Scientist: The target is a glucosaminidase domain-containing protein from Streptococcus.

Its sequence is: MKSIAPASQELAKAYGIKPSIIIAQASLESDFGRTLLARRYDNLFNSKALTGEAFIKLRDSNGQQVSYARYKSYQESISAYLAQLKAGQIGNSNSYRLFVANKNVNTLADVLQSSGFSTSKTYAKDLKSIIKTYQLTDYDK

The starting nanobody, numbered sequentially along its chain, is: EVQLVESGGGLVQTGDSLRLSCAASGSISSNDIFAWFRQAPGKQRELVARVYGNGLAIYADFAKVRFTISRDTAKQTVYLQMSSLRPEDTAVYYCAVDTRSGSYWGQGTQVTVSS

In silico complex, binder last:
């Protein structure tokens, strides 16, 4: 069984980001690896395919056909997510700085919610719950 | 609508350097994602490099030492600096962009590296 936590740790640290928040986001977005995209295509963040990337066309919750990226590993999915985050493609132009600047991941979860990272009103609560339940700050060391 | 025009290709010798340019026109956002691809005769097209709006770049393994992708947002131009060229780099090089309205490709520029 593939594991999100080991796949995330080295990559997040290379971007100056605490692995715990990335592991929590990936777990939340992929239902802990149980979504079709995660199980079959190693896509942890429901990322859309860029030009030249391998893809699978699936219908989203609104019935629209979307080209989702197909990855060969969780590491590729996480690497693509982190690169896009640093590039300002995820959230807004300040989002990457929030990940790097915040030393407390619970504070970061609150900031991500207030900055509109998700429309879910429970986004920060869900992230914090995952981090606490699975002791994900152990990966930040 | 977006149009991409590549330039800078040509015939060079092994060991030479070459700089490719991709001029973009139309509705380009600073967040749009540019890439260079190449296609050698009889082979599938492959990614060379990708550059994001803030200048962050990723490279294929064969390119990460010898090639550099860069972007001049003010000129809406993307470059591929190629150094230490080898005959296996012979290919048609294509510029591409991913925008919110869709993906667009240029017509390509030929690079031929003689031994």
């Amino acid at each position: 069984m593939k594991s999100i936590a080991p796949a995330s740790q080295e990559l997040a640290k290379a971007y100056g980001i605490k692995p715990s928040i990335i592991i929590a986001q990936a777990s939340l977005e992929s239902d802990f690896g149980r979504t079709l995209l995660a199980r079959r295509y190693d896509n942890l963040f429901n990322s859309k395919a860029l030009t030249g990337e391998a893809f699978i066309k699936l219908r989203d919750s609104n019935g629209q056909q979307v080209s989702y990226a197909r990855y060969k590993s969780y590491q590729e999915s996480i690497s693509a997510y982190l690169a896009q985050l640093k590039a300002g493609q995820i959230g807004n132009s300040n989002s990457y700085r929030l990940f790097v600047a915040n030393k407390n991941v619970n504070t970061l979860a609150d900031v991500l919610q207030s900055s509109g990272f998700s429309t879910s009103k429970t986004y920060a609560k869900d992230l914090k719950s995952i981090i606490k339940t699975y002791q994900l700050t152990d990966y930040d060391k | 609508e977006v149009q991409l025009v590549e330039s800078g290709g040509g015939l060079v010798q092994t060991g030479d350097s070459l700089r490719l340019s991709c001029a973009a026109s139309g509705s380009i956002s600073s967040n749009d994602i540019f890439a260079w691809f190449r296609q050698a005769p009889g082979k599938q097209r492959e990614l060379v490099a990708r550059v994001y709006g803030n200048g962050l770049a990723i490279y294929a393994d064969f390119a990460k030492v010898r090639f550099t992708i860069s972007r001049d947002t003010a000129k809406q131009t993307v470059y591929l600096q190629m150094s230490s060229l080898r005959p296996e780099d012979t290919a048609v090089y294509y510029c591409a962009v991913d925008t919110r309205s869709g993906s667009y490709w240029g017509q390509g520029t030929q690079v031929t590296v003689s031994s």

Colleague: All the structures and binding outcomes here are computed predictions, not measurements.

Scientist: The first round changes the binder's Y to W at position 52 and G to L at position 53 in CDR2, and D to Y at position 98 in CDR3. What happens?

Colleague: The calculation disfavors the trio. All three add bulk, but neither design has a reliable pose, so no contacts explain the result.

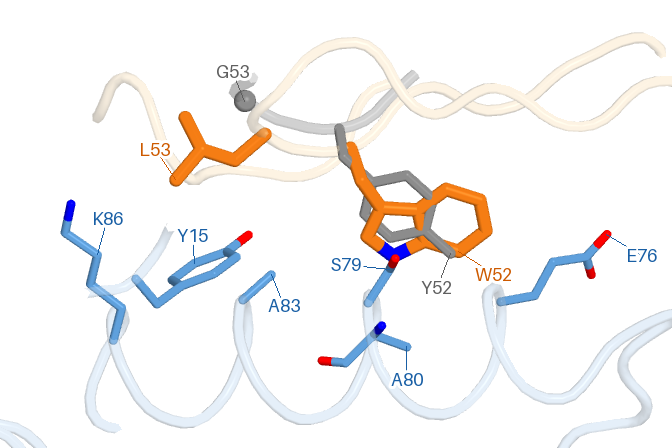
Y to W at position 52 and G to L at position 53 near target Y15, A83 and K86, with the old binder overlaid on the new pose, old side chains gray, new ones orange and target residues blue. In every panel, a dashed line is a polar contact in that particular model; the text counts only contacts that most of the models share.

Scientist: What about R to N at position 50 and L to D at position 56, both in CDR2?

Colleague: That pair is disfavored too. It removes a positive charge and swaps a hydrophobic side chain for an acid, and the binder's placement remains uncertain.

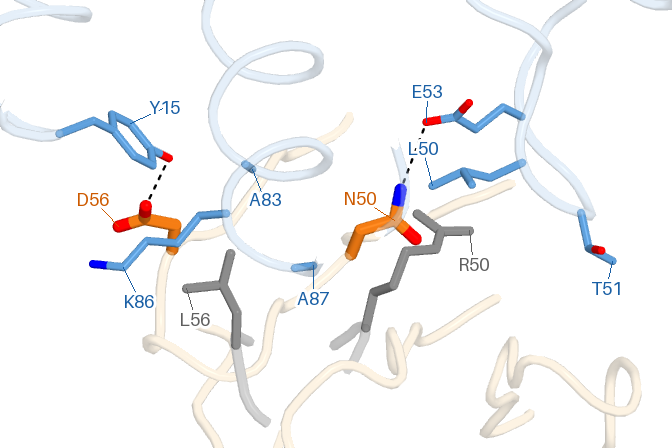
R to N at position 50 and L to D at position 56, with target residues including Y15, L50, T51 and K86.

Scientist: And R to I at position 50 with G to R at position 53?

Colleague: The starting design is again favored over the variant. The mutations effectively move a positive charge along CDR2, without producing a dependable pose.

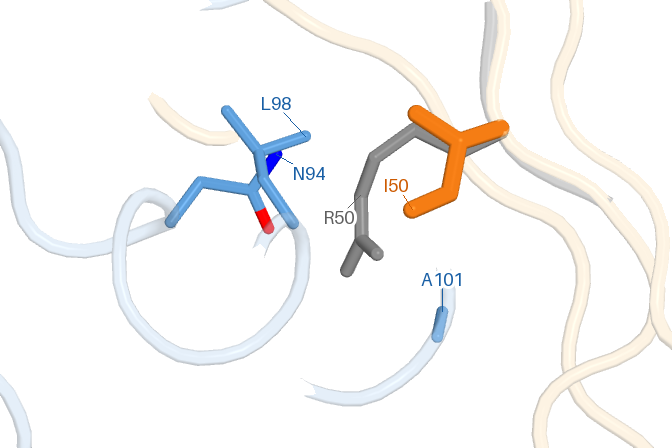
R to I at position 50 near target N94, L98 and A101, with the old binder overlaid on the new pose.

Scientist: How does I to Q at position 33, in CDR1, fare?

Colleague: It is disfavored. A branched hydrocarbon becomes a polar amide, so lost hydrophobic surface may matter, though there is no trustworthy pose to check that against.

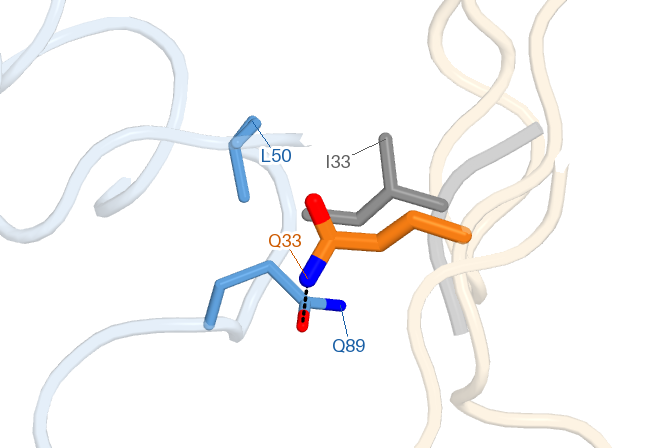
I to Q at position 33, beside target L50 and Q89.

Scientist: What does G to I at position 53 do alone?

Colleague: The calculation is about indifferent, so the start remains the incumbent. This CDR2 position seems to tolerate a larger side chain, but the pose is still unresolved.

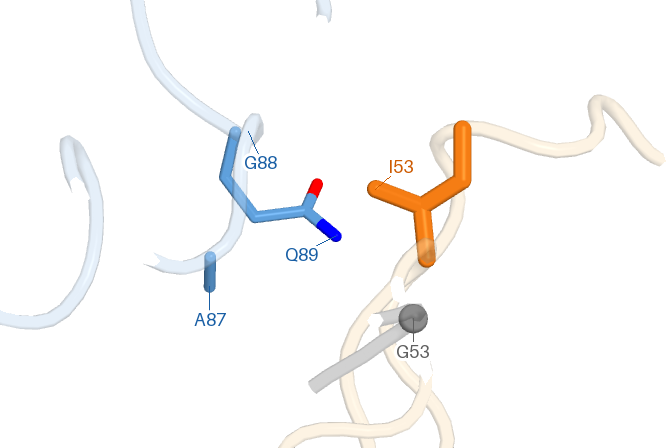
G to I at position 53, beside target A87, G88 and Q89.

Scientist: And R to K at position 50?

Colleague: Lysine is disfavored. It keeps the charge, which suggests that arginine's reach or its forked hydrogen-bonding group matters, although neither design is placed well enough to show it.

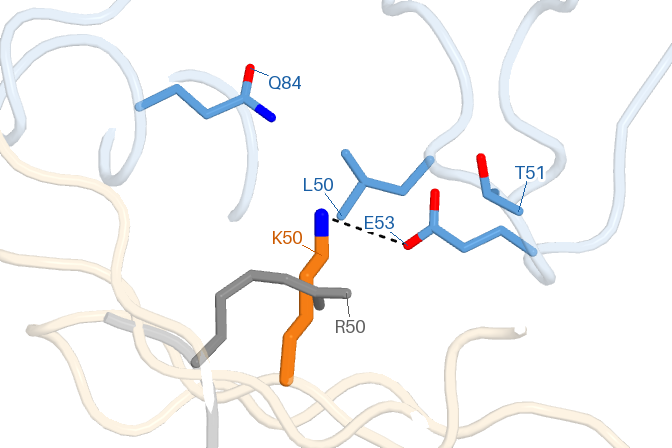
R to K at position 50, with target L50, T51, E53 and Q84.

Scientist: Next come R to L at position 50, L to Y at position 56 and, in CDR3, A to L at position 96. What is the outcome?

Colleague: The calculation disfavors the set, again with no reliable contacts to interpret. Every variant replacing binder R50 has lost ground, though only the lysine isolates that position.

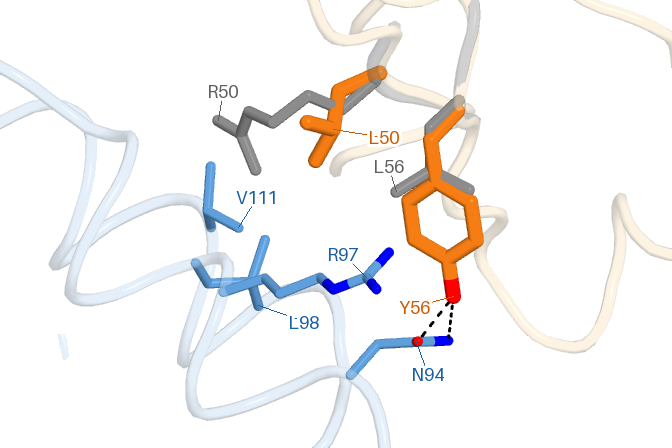
L to Y at position 56 and R to L at position 50 near target N94, R97, L98 and V111, with the old binder overlaid on the new pose.

Scientist: What about F to Y at position 34, in CDR1?

Colleague: This mutation is favored and gives the new incumbent. The binder now has a credible pose, yet its Y34 makes no consistent contact with the target. The added hydroxyl may help organize the binder's own loops, but the contacts do not explain the gain.

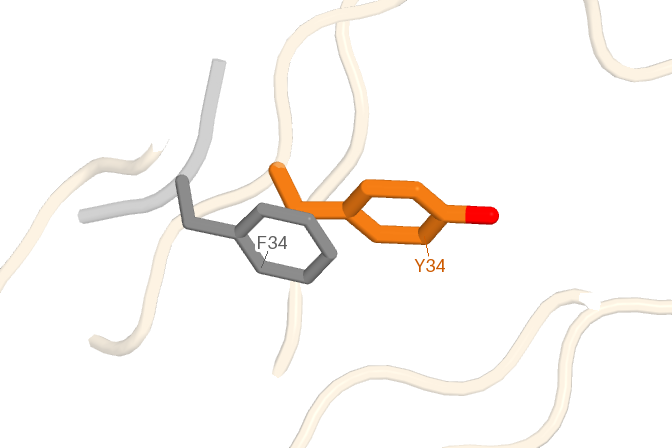
F to Y at position 34, with no target residue close enough to draw.

Scientist: With Y34 carried forward, how does I to V at position 33 compare?

Colleague: It is disfavored. Binder I33 rests against target L50 and Q89, and with valine the pose becomes uncertain. Valine is one carbon smaller and may not span those neighbors as well.

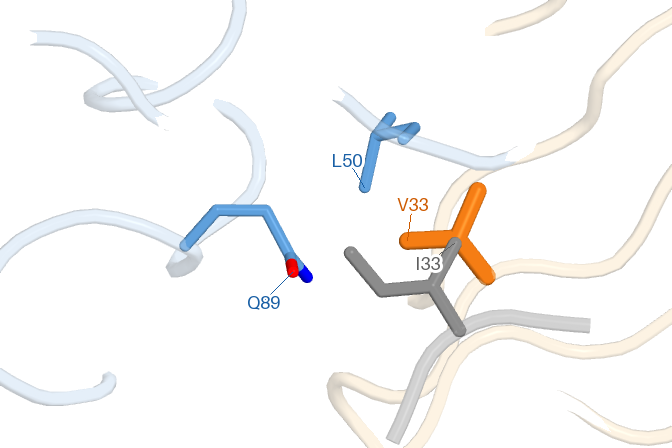
I to V at position 33, beside target L50 and Q89.

Scientist: And Y to R at position 52?

Colleague: The calculation strongly disfavors it. The incumbent's Y52 lies against target A87 and Q89, whereas the variant cannot be placed reliably. A flexible, charged chain is probably a poor substitute for the ring's broad packing surface.

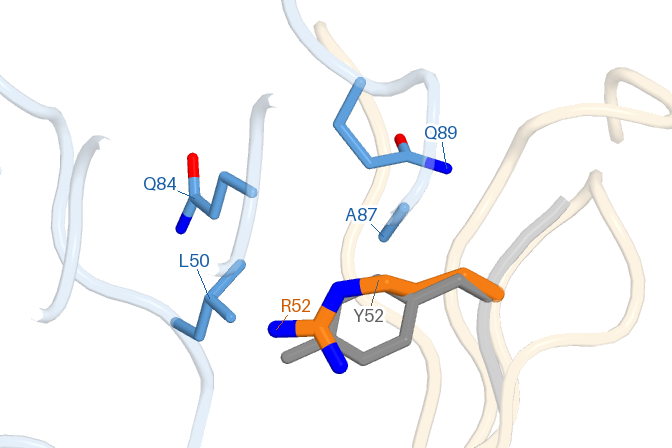
Y to R at position 52 near target L50, Q84, A87 and Q89, with the variant overlaid on the earlier pose.

Scientist: What comes of N to T at position 31 in CDR1, with N to E at position 54 and A to T at position 57 in CDR2?

Colleague: They are strongly favored, and all three join the incumbent. Binder N31 only grazes target Q89, while T31 packs against target A87 and G88 and hydrogen bonds to Q89 through its own backbone. Binder N54 contacts target A87 and hydrogen bonds to the backbone of K86 and A87, and E54 trades that for packing against K86. Binder position 57 has no persistent contact either way.

The pose also shifts. The backbone of binder D98 gains a hydrogen bond to target Q89, binder R100 gains one to the backbone of target G88, and binder Y52 exchanges target Q89 for A83. Binder I33 leaves target L50, and binder L56 leaves target A87. Threonine's compact branch may help seat the binder on the target loop around Q89, but no single mutation can take the credit.

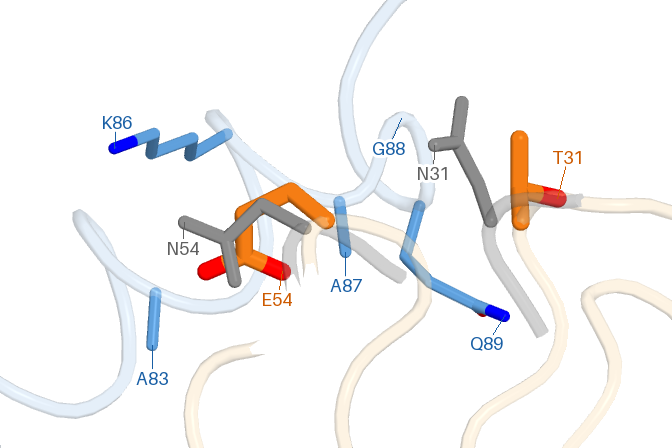
N to E at position 54 and N to T at position 31 near target A83 and K86 through Q89, with the old binder overlaid on the new pose.

Scientist: In CDR3, what about R to M at position 100 and S to R at position 103?

Colleague: That round is heavily disfavored. Binder R100 packs against target Q89 and hydrogen bonds to the backbone of G88, Q89 and G91, while binder S103 just brushes target T51. The variant has no dependable pose. Methionine's side chain cannot donate those bonds, a plausible cause, though the larger residue at 103 may contribute.

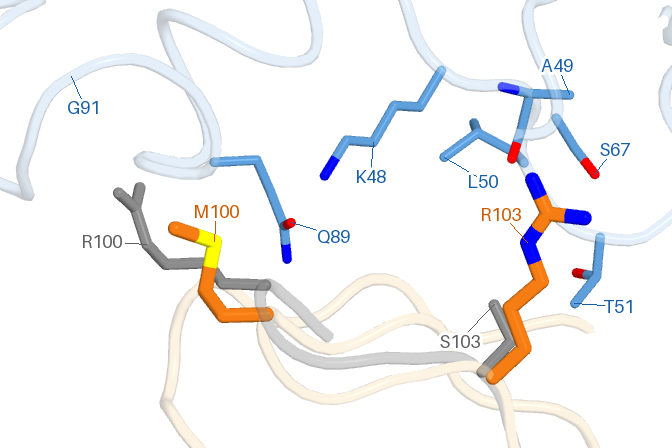
R to M at position 100 and S to R at position 103 near target L50, T51, Q89 and G91, with the variant overlaid on the earlier pose.

Scientist: And D to H at position 98 with S to L at position 103?

Colleague: These are also disfavored by a wide margin. Binder D98 packs against target L50 and T51, hydrogen bonds to T51's side chain and backbone, and bonds to target Q89 through its own backbone. H98 keeps only the L50 packing.

In the shifted pose, binder L103 meets target T51, binder E54 meets target Y15, and binder R50 forms a salt bridge with target E53. Binder T31 gains target K86 but loses G88 and Q89, and binder I33 also loses that Q89 contact. The new contacts apparently cannot replace the hydrogen bonds around the small aspartate.

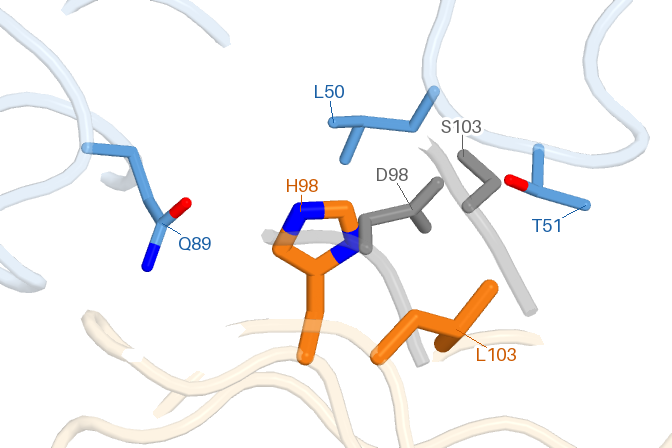
D to H at position 98 and S to L at position 103, with target L50, T51 and Q89.

Scientist: How about I to L at position 33, Y to F at position 52 and D to T at position 98?

Colleague: The calculation strongly disfavors them. In the incumbent, I33 contacts target Q89, Y52 contacts target L50, A83 and A87, and D98 links target T51 and Q89. Changing the branching, removing a hydroxyl and removing a charge together leave the pose uncertain, and their effects cannot be separated.

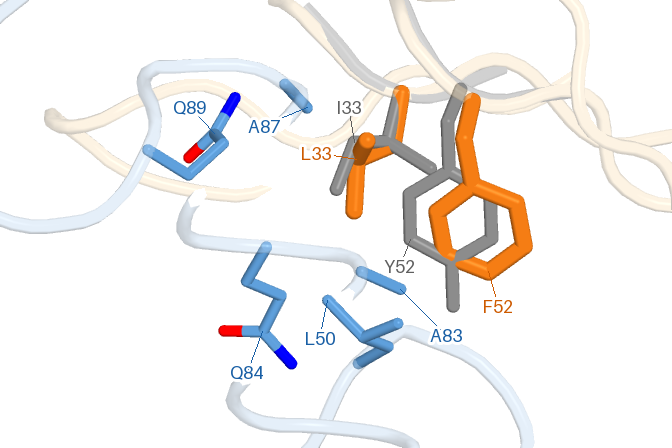
Y to F at position 52 and I to L at position 33 near target L50, A83, Q84, A87 and Q89, with the variant overlaid on the earlier pose.

Scientist: What does D to Y at position 32, in CDR1, do?

Colleague: It is sharply disfavored. Either residue only skims target Q89, but binder R100 loses its packing against that glutamine. The bulky ring or the missing negative charge might unsettle R100, though the contacts hardly account for so large an effect.

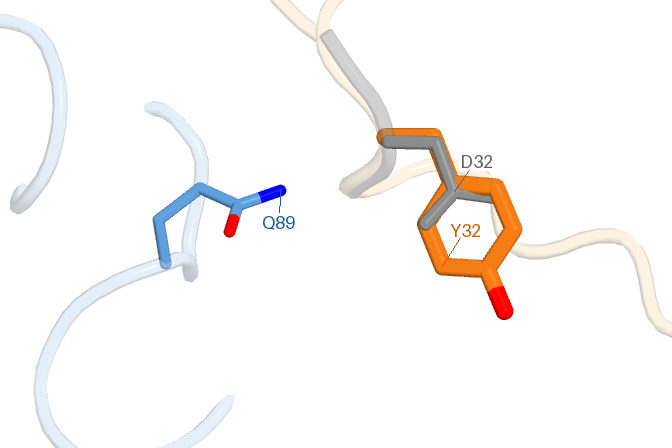
D to Y at position 32, beside target Q89.

Scientist: And L to I at position 56 in CDR2, with G to D at position 102 in CDR3?

Colleague: The pair is favored and joins the incumbent. Binder L56 makes only glancing contact with target Y15 and A83, whereas I56 packs against Y15 and K86, both in target helices. Binder position 102 has no stable contact before or after. Binder Y52 trades target A87 for Q84, and binder E54 leaves target K86. Isoleucine's shape may better suit the tyrosine ring and lysine's hydrocarbon stem, but D102 could help indirectly.

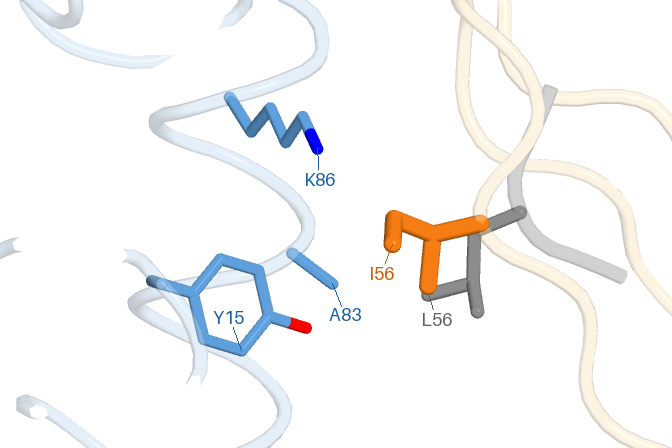
L to I at position 56, with target Y15, A83 and K86.

Scientist: Which design is best overall?

Colleague: The one carrying T31, Y34, E54, I56, T57 and D102. The calculation strongly favors it over the start, and its interface is predicted with confidence.

Its sequence is: EVQLVESGGGLVQTGDSLRLSCAASGSISSTDIYAWFRQAPGKQRELVARVYGEGITIYADFAKVRFTISRDTAKQTVYLQMSSLRPEDTAVYYCAVDTRSDSYWGQGTQVTVSS

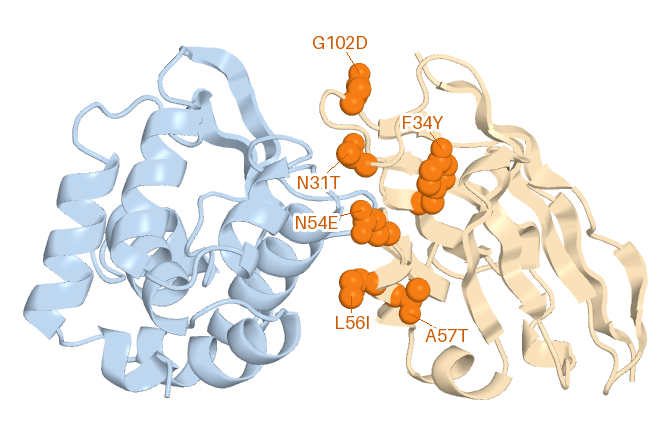
The whole final complex, with the target pale blue, the binder pale orange and side chains that differ from the start as orange spheres.

Scientist: So what does this target want from a binder?

Colleague: The predictions favor hydrogen bonds to two target loops, surrounded by close packing. At the loop holding target T51, binder R50 and D98 supply the bonds, while binder A96 and framework F37 and W105 pack against that threonine. At the loop holding target Q89, binder R100 donates bonds to the backbone and a compact T31 sits alongside. Binder I33 spans target L50 and Q89. Toward the target helices, the favored design offers an aromatic Y52 and a branched, hydrophobic I56. Tyrosine is preferred to phenylalanine at binder position 34, despite lacking a steady contact.

For predicted binding, avoid lysine at binder position 50, valine or glutamine at 33, arginine at 52 and tyrosine at 32. Replacing binder D98 or R100 also looks costly, although that evidence comes only from combined mutations.